Researcher: The target is the UPF0102 protein SAMN02745196_00321: MKCFNKSIGSYGEDLAENYLRNLGYIILDKNFRCNLGEIDLVCKYKDIICFIEVKSRFSNNFGYPCESIGIAKQNQLIRLSKYYITKFNLRNFNCRFDALEVSFDMNYSTPIINFIQDAFRLY

The starting binder is an antibody Fv: VH: EVQLLQSGAELVRPGALVKLSCKASGFSLLYFTMHWVKQRPEQGLEWFGWINSLLDDIIYDPKFQGKASITADTSSNTAYLQLSSLTSEDTAVYYCAGDGVIGPPSTYWGQGTSVTVSS VL: DVLMTQTPLSLPVSLGDQASISCRSSQSLVNRVGVNLLEWYLQKPGQSPKLLIYKASNRYSGVPDRFSGSGSGTDFTLKISRVEAEDLGVYYCFQDLHDPYTFGGGTKLEIK

The predicted pose of the binder on its target:
Amino acid sequence: MKCFNKSIGSYGEDLAENYLRNLGYIILDKNFRCNLGEIDLVCKYKDIICFIEVKSRFSNNFGYPCESIGIAKQNQLIRLSKYYITKFNLRNFNCRFDALEVSFDMNYSTPIINFIQDAFRLY
Amino acid sequence: EVQLLQSGAELVRPGALVKLSCKASGFSLLYFTMHWVKQRPEQGLEWFGWINSLLDDIIYDPKFQGKASITADTSSNTAYLQLSSLTSEDTAVYYCAGDGVIGPPSTYWGQGTSVTVSS
Amino acid sequence: DVLMTQTPLSLPVSLGDQASISCRSSQSLVNRVGVNLLEWYLQKPGQSPKLLIYKASNRYSGVPDRFSGSGSGTDFTLKISRVEAEDLGVYYCFQDLHDPYTFGGGTKLEIK
Repeated sequence: MKCFNKSIGSYGEDLAENYLRNLGYIILDKNFRCNLGEIDLVCKYKDIICFIEVKSRFSNNFGYPCESIGIAKQNQLIRLSKYYITKFNLRNFNCRFDALEVSFDMNYSTPIINFIQDAFRLY
Repeated sequence: EVQLLQSGAELVRPGALVKLSCKASGFSLLYFTMHWVKQRPEQGLEWFGWINSLLDDIIYDPKFQGKASITADTSSNTAYLQLSSLTSEDTAVYYCAGDGVIGPPSTYWGQGTSVTVSS
Repeated sequence: DVLMTQTPLSLPVSLGDQASISCRSSQSLVNRVGVNLLEWYLQKPGQSPKLLIYKASNRYSGVPDRFSGSGSGTDFTLKISRVEAEDLGVYYCFQDLHDPYTFGGGTKLEIK
């Protein structure tokens, strides 16, 4: 962690982006903001538009469970997805809401990525 | 089950104002885009606007701006089309169409409302 | 406005014939990720329009496989491999990439 000057959140998002590219995801936008809030990553994977919440966590605790996306955030992401799809003419694409957690542990040099596809459903 | 139920036929005089309704059931207007389409007798379809309550946004074809006023009341799940300064050119069937935007098409059409402008 | 030109305006056929309807747009209908935002609708007499094809070539749920859409950019085609009586009506192409959204003028499919 102390080997770089970026915030843990910014570094976590860089790692998420690289991880997703290696899986064949195309990054459409990152840190997209509008009056409805913010989307961490918007990607295309085949014919699916993926709206990805990235969480960067620093854990000194044993066995930290992956945090689910709360109902309020789910509703926000649903609204943002419709805004994004409308704004960028992506009508009638399937979409998916994903969670990606980057866990930093000072006892190990390599962060752990937990990518949860389809973390919640539209409707 | 999803339905769009439009208000009944209107017979109105030139220069008058009419307000048409389109009530949605089976989905929330907050999350759907509502489109309005005009069809004159024995003529083609003409899109003229949409309202998106989530984006708080309304788009009109410029040719209909000033003629048409599109609104929605998400608490009653009803979209409205108000037509003003009516002329014979406004005699048509007016359709509402709901669009979920995301995923496979979830496009639903109302049955249409006939508006007849006669002297 | 994007002009959507359909040909022919009227298409008389015998049942079982193949039918082909053309739609040409004045601007490209390709969006930022390479997908054509072109739809085909059928309006039967006395009914609301019904979606047949979206994204130029995808059949909507419940649409028979005798309907197929093709084309890209500015030139699009709807084909019906074997016309049945329930296919009669007016066909419209529609673009929803450019504001304002526009329909083609329609093609009436009718029996000879």

Where do they meet?

Modeller: Along a target helix running through Arg79, Lys82 and Thr86, and the following loop, Asn89 to Phe93. The heavy chain (HC) covers the helix and shares the loop with the light chain (LC). Numbering is sequential along each chain. All structures and binding changes here are computed, not measured.

Researcher: Good or bad for binding: LC R32Y with LC F94T?

Modeller: Bad, by prediction. LC Arg32 in CDR-L1 rests against target Phe88, while LC Phe94 in CDR-L3 has no consistent target contact. The variant has no reliable pose, so neither replacement can be singled out. The starting design remains the incumbent, the best so far.

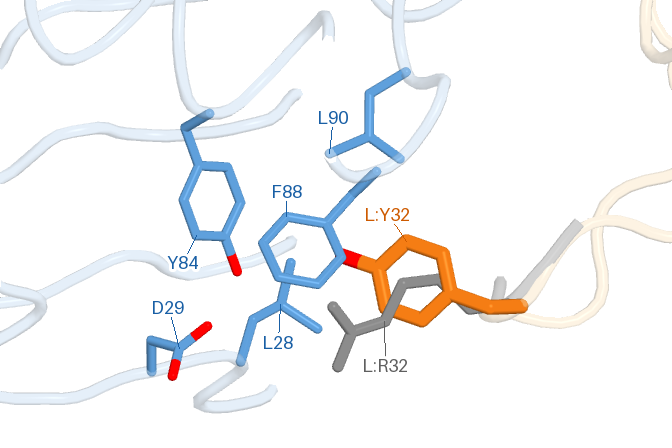
LC R32Y near target Asp29, Tyr84 and Phe88, with the old side chain gray, the new one orange and target residues blue. Only one of the repeated predictions is pictured each time, with dashes for its possible hydrogen bonds; the text goes by what most predictions agree on, which may be fewer bonds.

Researcher: What's the verdict on HC G100D with LC K55L?

Modeller: Unfavourable, with weaker predicted binding. HC Gly100 in CDR-H3 only grazes target Lys82. LC Lys55 in CDR-L2 hydrogen-bonds to the target Asn92 backbone and lies against Asn92 and Phe93. Leucine's side chain cannot make that bond, which may contribute, but the new contacts are uncertain.

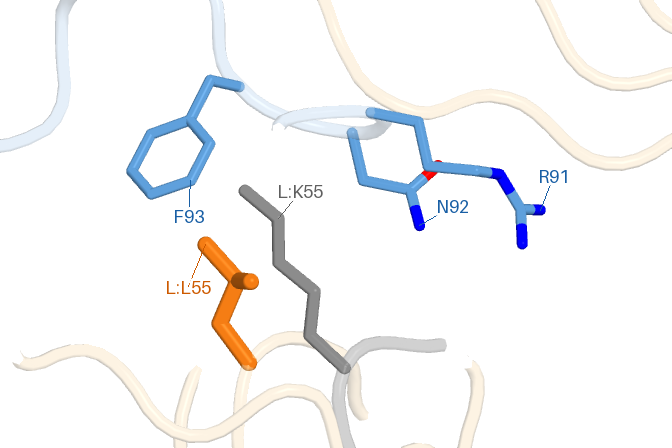
LC K55L beside target Arg91, Asn92 and Phe93.

Researcher: Is binding gained or reduced with HC L54D and HC L55I?

Modeller: Gained, in the model, and both carry forward. In CDR-H2, HC Leu54 lies against target Arg79 and Lys82; aspartate adds a salt bridge and a backbone hydrogen bond to Arg79. HC Leu55 touches target Tyr83 and Thr86, whereas isoleucine meets Leu36, Arg79, Lys82 and Tyr83. HC Leu30 also gains a backbone hydrogen bond to target Lys82. An acid plausibly suits this basic patch, though this variant doesn't separate the two replacements.

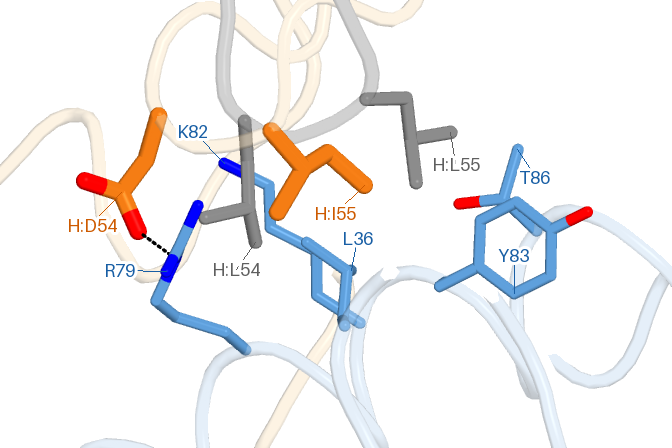
HC L54D and L55I with target Leu36, Arg79, Lys82, Tyr83 and Thr86.

Researcher: What's the effect of LC N31Y with LC R32V?

Modeller: Negative, and the predicted loss is large. In the incumbent's CDR-L1, LC Asn31 hydrogen-bonds to the target Asn89 backbone, and LC Arg32 now pairs with target Asp29 besides touching Phe88. Valine removes the charge, and tyrosine may be too bulky to reproduce the bond, but the variant cannot be placed reliably.

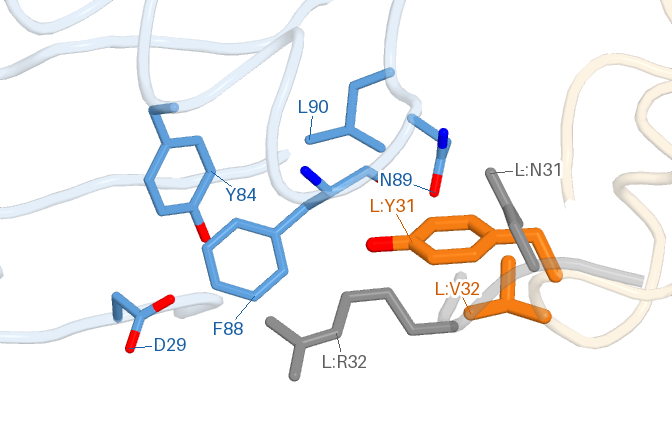
LC N31Y and R32V, overlaid on the incumbent's pose, near target Asp29, Phe88 and Asn89.

Researcher: Does HC D54G with LC L97G give better affinity than the incumbent has?

Modeller: No, poorer predicted affinity. The glycines remove the carboxylate that pairs with target Arg79 and the CDR-L3 side chain that leans on target Asn89. Either loss could matter, as could extra flexibility; the new pose is unclear.

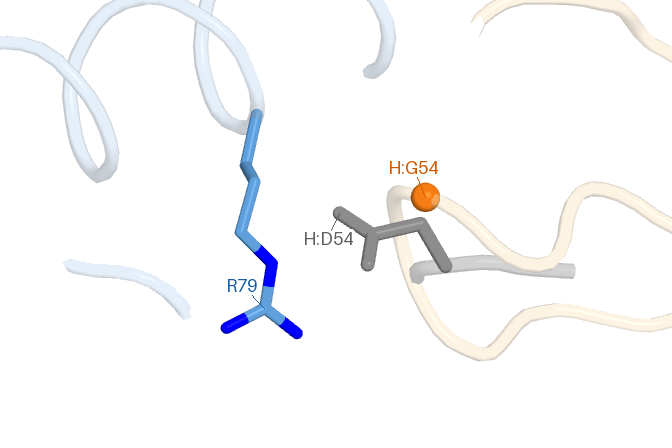
HC D54G beside target Arg79.

Researcher: Would HC F32Y with HC G103Y give the target a stronger partner?

Modeller: No, a weaker one is expected. HC Phe32 in CDR-H1 makes a backbone hydrogen bond to target Lys82. HC Gly103 in CDR-H3 skims target Phe93, Asn94, Cys95 and Leu122, where a ring may not fit. Without a dependable pose, that is only an inference.

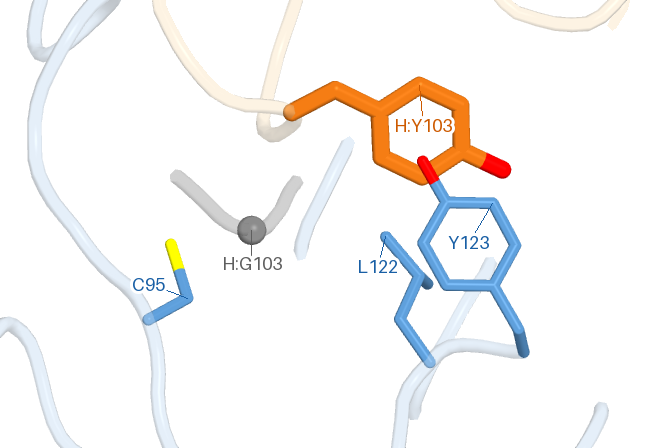
HC G103Y near target Cys95, Leu122 and Tyr123.

Researcher: Good or bad for binding: HC D54E with LC R32Q?

Modeller: Bad, by a wide computed margin. Both positions hold salt bridges in the incumbent, to target Arg79 and Asp29 respectively. Glutamate keeps its charge but reaches farther, while glutamine is neutral. Either could upset a pairing, though the resulting geometry is uncertain.

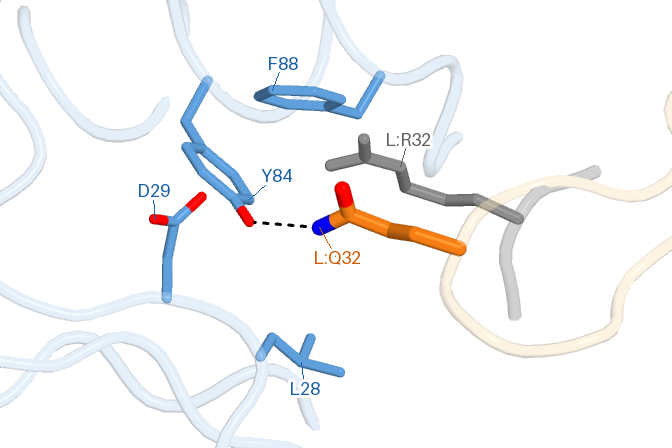
LC R32Q with target Leu28, Asp29, Tyr84 and Phe88.

Researcher: What's the verdict on LC K55T alone?

Modeller: Unfavourable: modelled binding weakens. The lysine reaches the target Asn92 backbone and lies along Phe93. No clear pose emerges for threonine, but it is probably too short to do the same.

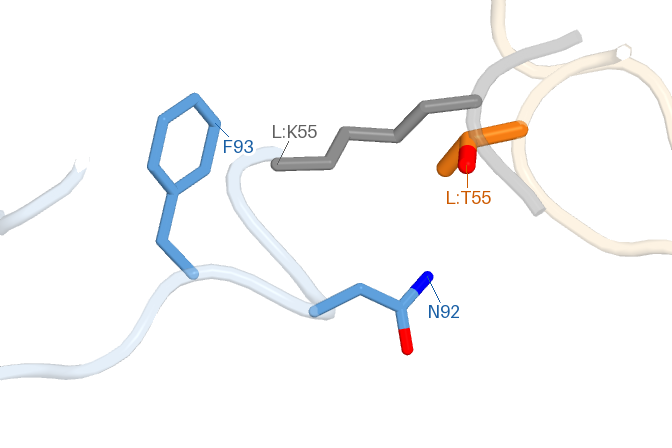
LC K55T beside target Asn92 and Phe93.

Researcher: Is binding gained or reduced with HC Y31D?

Modeller: Gained, by prediction, making this the incumbent. In CDR-H1, the tyrosine sits against target Ile78 and Leu122. Aspartate trades that for a salt bridge with target Lys82, and HC Ile55 picks up target Thr86. Charge pairing seems worth more here than aromatic packing.

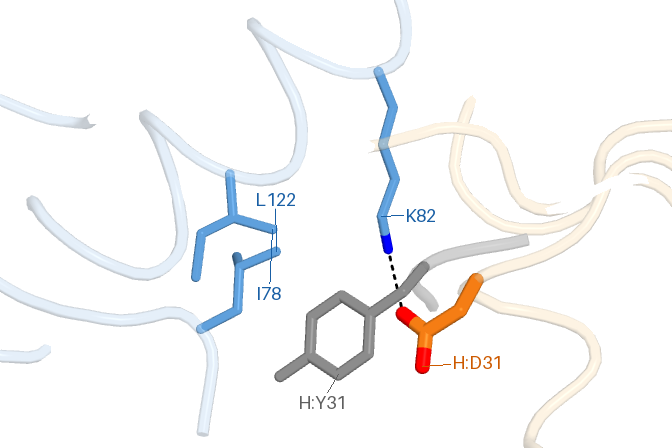
HC Y31D with target Ile78, Lys82 and Leu122.

Researcher: What's the effect of HC I102A with LC K55R?

Modeller: Negative, strongly so in the model. HC Ile102 in CDR-H3 nestles among target Lys82, Ile85, Cys95 and Leu122, a mostly nonpolar patch that alanine would probably underfill. Arginine might also disturb the bond from LC Lys55 to target Asn92. The variant's contacts are unresolved, and the blame can't be divided.

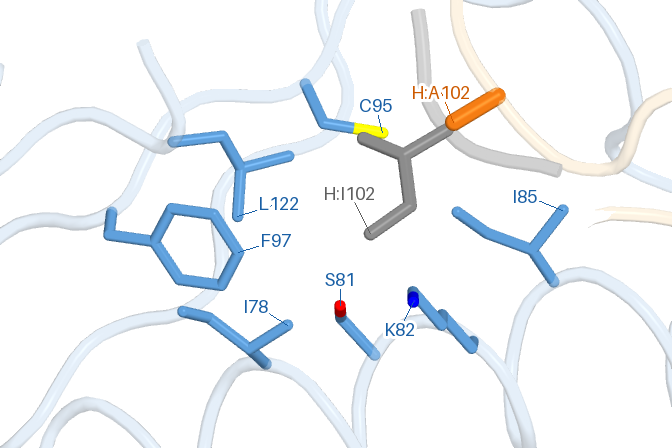
HC I102A among target Lys82, Ile85, Cys95, Phe97 and Leu122.

Researcher: Does LC K55R with LC D96I give better affinity than the incumbent has?

Modeller: No, poorer computed affinity. Arginine exchanges the bond to the target Asn92 backbone for a salt bridge with target Asp47. In CDR-L3, isoleucine loses the salt bridge from LC Asp96 to target Arg91 and merely brushes Asn89 and Arg91. The new pairing apparently doesn't cover the losses.

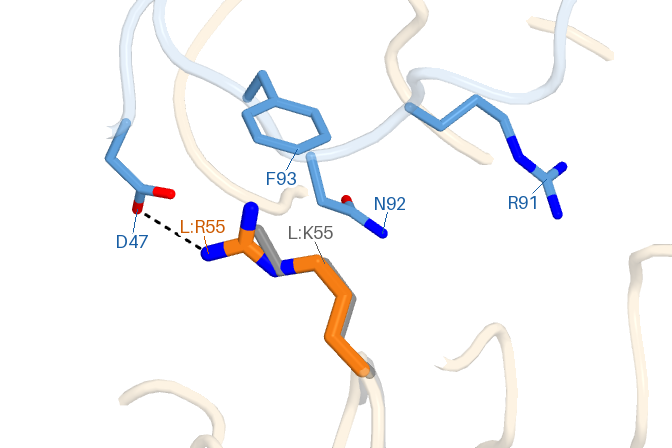
LC K55R with target Asp47, Arg91, Asn92 and Phe93.

Researcher: Would HC N52L with HC P105A give the target a stronger partner?

Modeller: Yes, a stronger one is predicted, and both are kept. In CDR-H2, HC Asn52 grazes target Thr86, and leucine grazes Lys82 too. In CDR-H3, alanine rests on target Asn92 just as proline does. HC Val101 gains packing against target Thr86 while HC Ile55 loses it. These small shifts don't explain the gain.

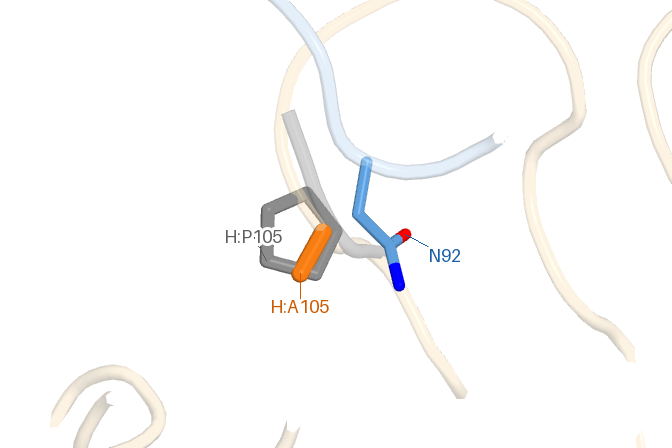
HC P105A beside target Asn92.

Researcher: Good or bad for binding: HC D54L?

Modeller: Bad, with a large predicted drop. Leucine still touches target Arg79 and Lys82 and keeps the backbone hydrogen bond to Arg79, but the salt bridges aspartate now makes to both vanish. HC Leu30 and Ile55 also lose their contacts with target Lys82, and packing against target Thr86 passes from HC Val101 to HC Leu52. This reversal isolates the position and suggests that the carboxylate is what matters.

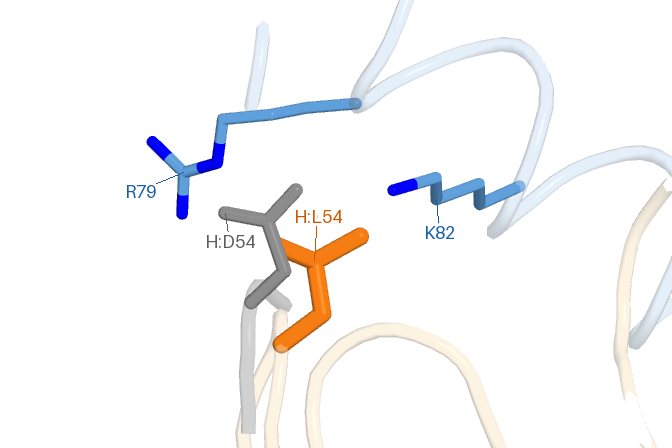
HC D54L with target Arg79 and Lys82.

Researcher: What's the verdict on LC D96G?

Modeller: Neutral. Predicted binding is about unchanged, so the incumbent stays. In this incumbent, LC Asp96 no longer pairs with target Arg91 and only brushes Asn89, as does glycine. There seems little to lose.

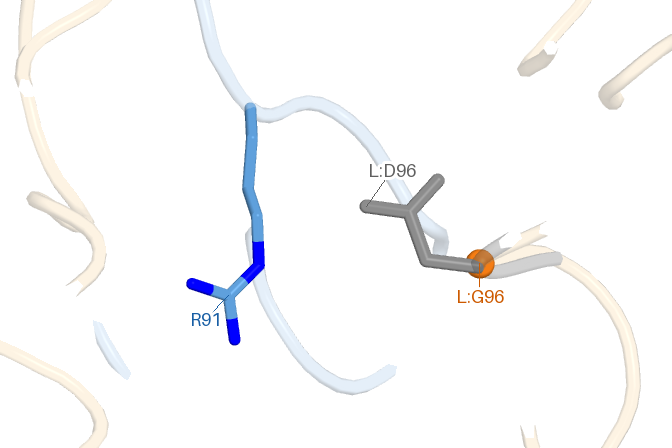
LC D96G near target Arg91.

Researcher: Which design is best overall?

Modeller: The one carrying HC Y31D, N52L, L54D, L55I and P105A, with LC unchanged. It is predicted to bind far better than the start, with a confidently modelled interface: VH: EVQLLQSGAELVRPGALVKLSCKASGFSLLDFTMHWVKQRPEQGLEWFGWILSDIDDIIYDPKFQGKASITADTSSNTAYLQLSSLTSEDTAVYYCAGDGVIGPASTYWGQGTSVTVSS VL: DVLMTQTPLSLPVSLGDQASISCRSSQSLVNRVGVNLLEWYLQKPGQSPKLLIYKASNRYSGVPDRFSGSGSGTDFTLKISRVEAEDLGVYYCFQDLHDPYTFGGGTKLEIK

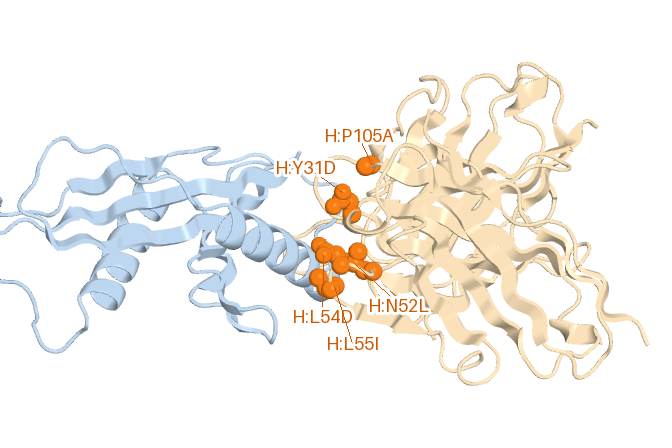
The final complex, with the target pale blue, the binder pale orange and side chains that differ from the start as orange spheres.

Researcher: What does this target want from a binder?

Modeller: The predictions favour aspartates at HC 54 and HC 31, facing the target's Arg79 and Lys82 patch, and lysine at LC 55, reaching the target Asn92 backbone. Single replacements support all three.

Paired replacements, less decisively, favour branched nonpolar side chains at HC 55 and HC 102, glycine at HC 103, and HC Leu52 together with Ala105. They also favour keeping LC Asn31 for the target Asn89 backbone and LC Arg32 for target Asp29. HC Asp99 pairs with target Arg91 but is untested, while the LC Asp96 side chain looks dispensable in the final design.

The changes to avoid, on these predictions, are neutralising HC 54 or LC 32, shortening LC 55 or HC 102, and adding bulk where CDR-H3 runs along the target's backbone.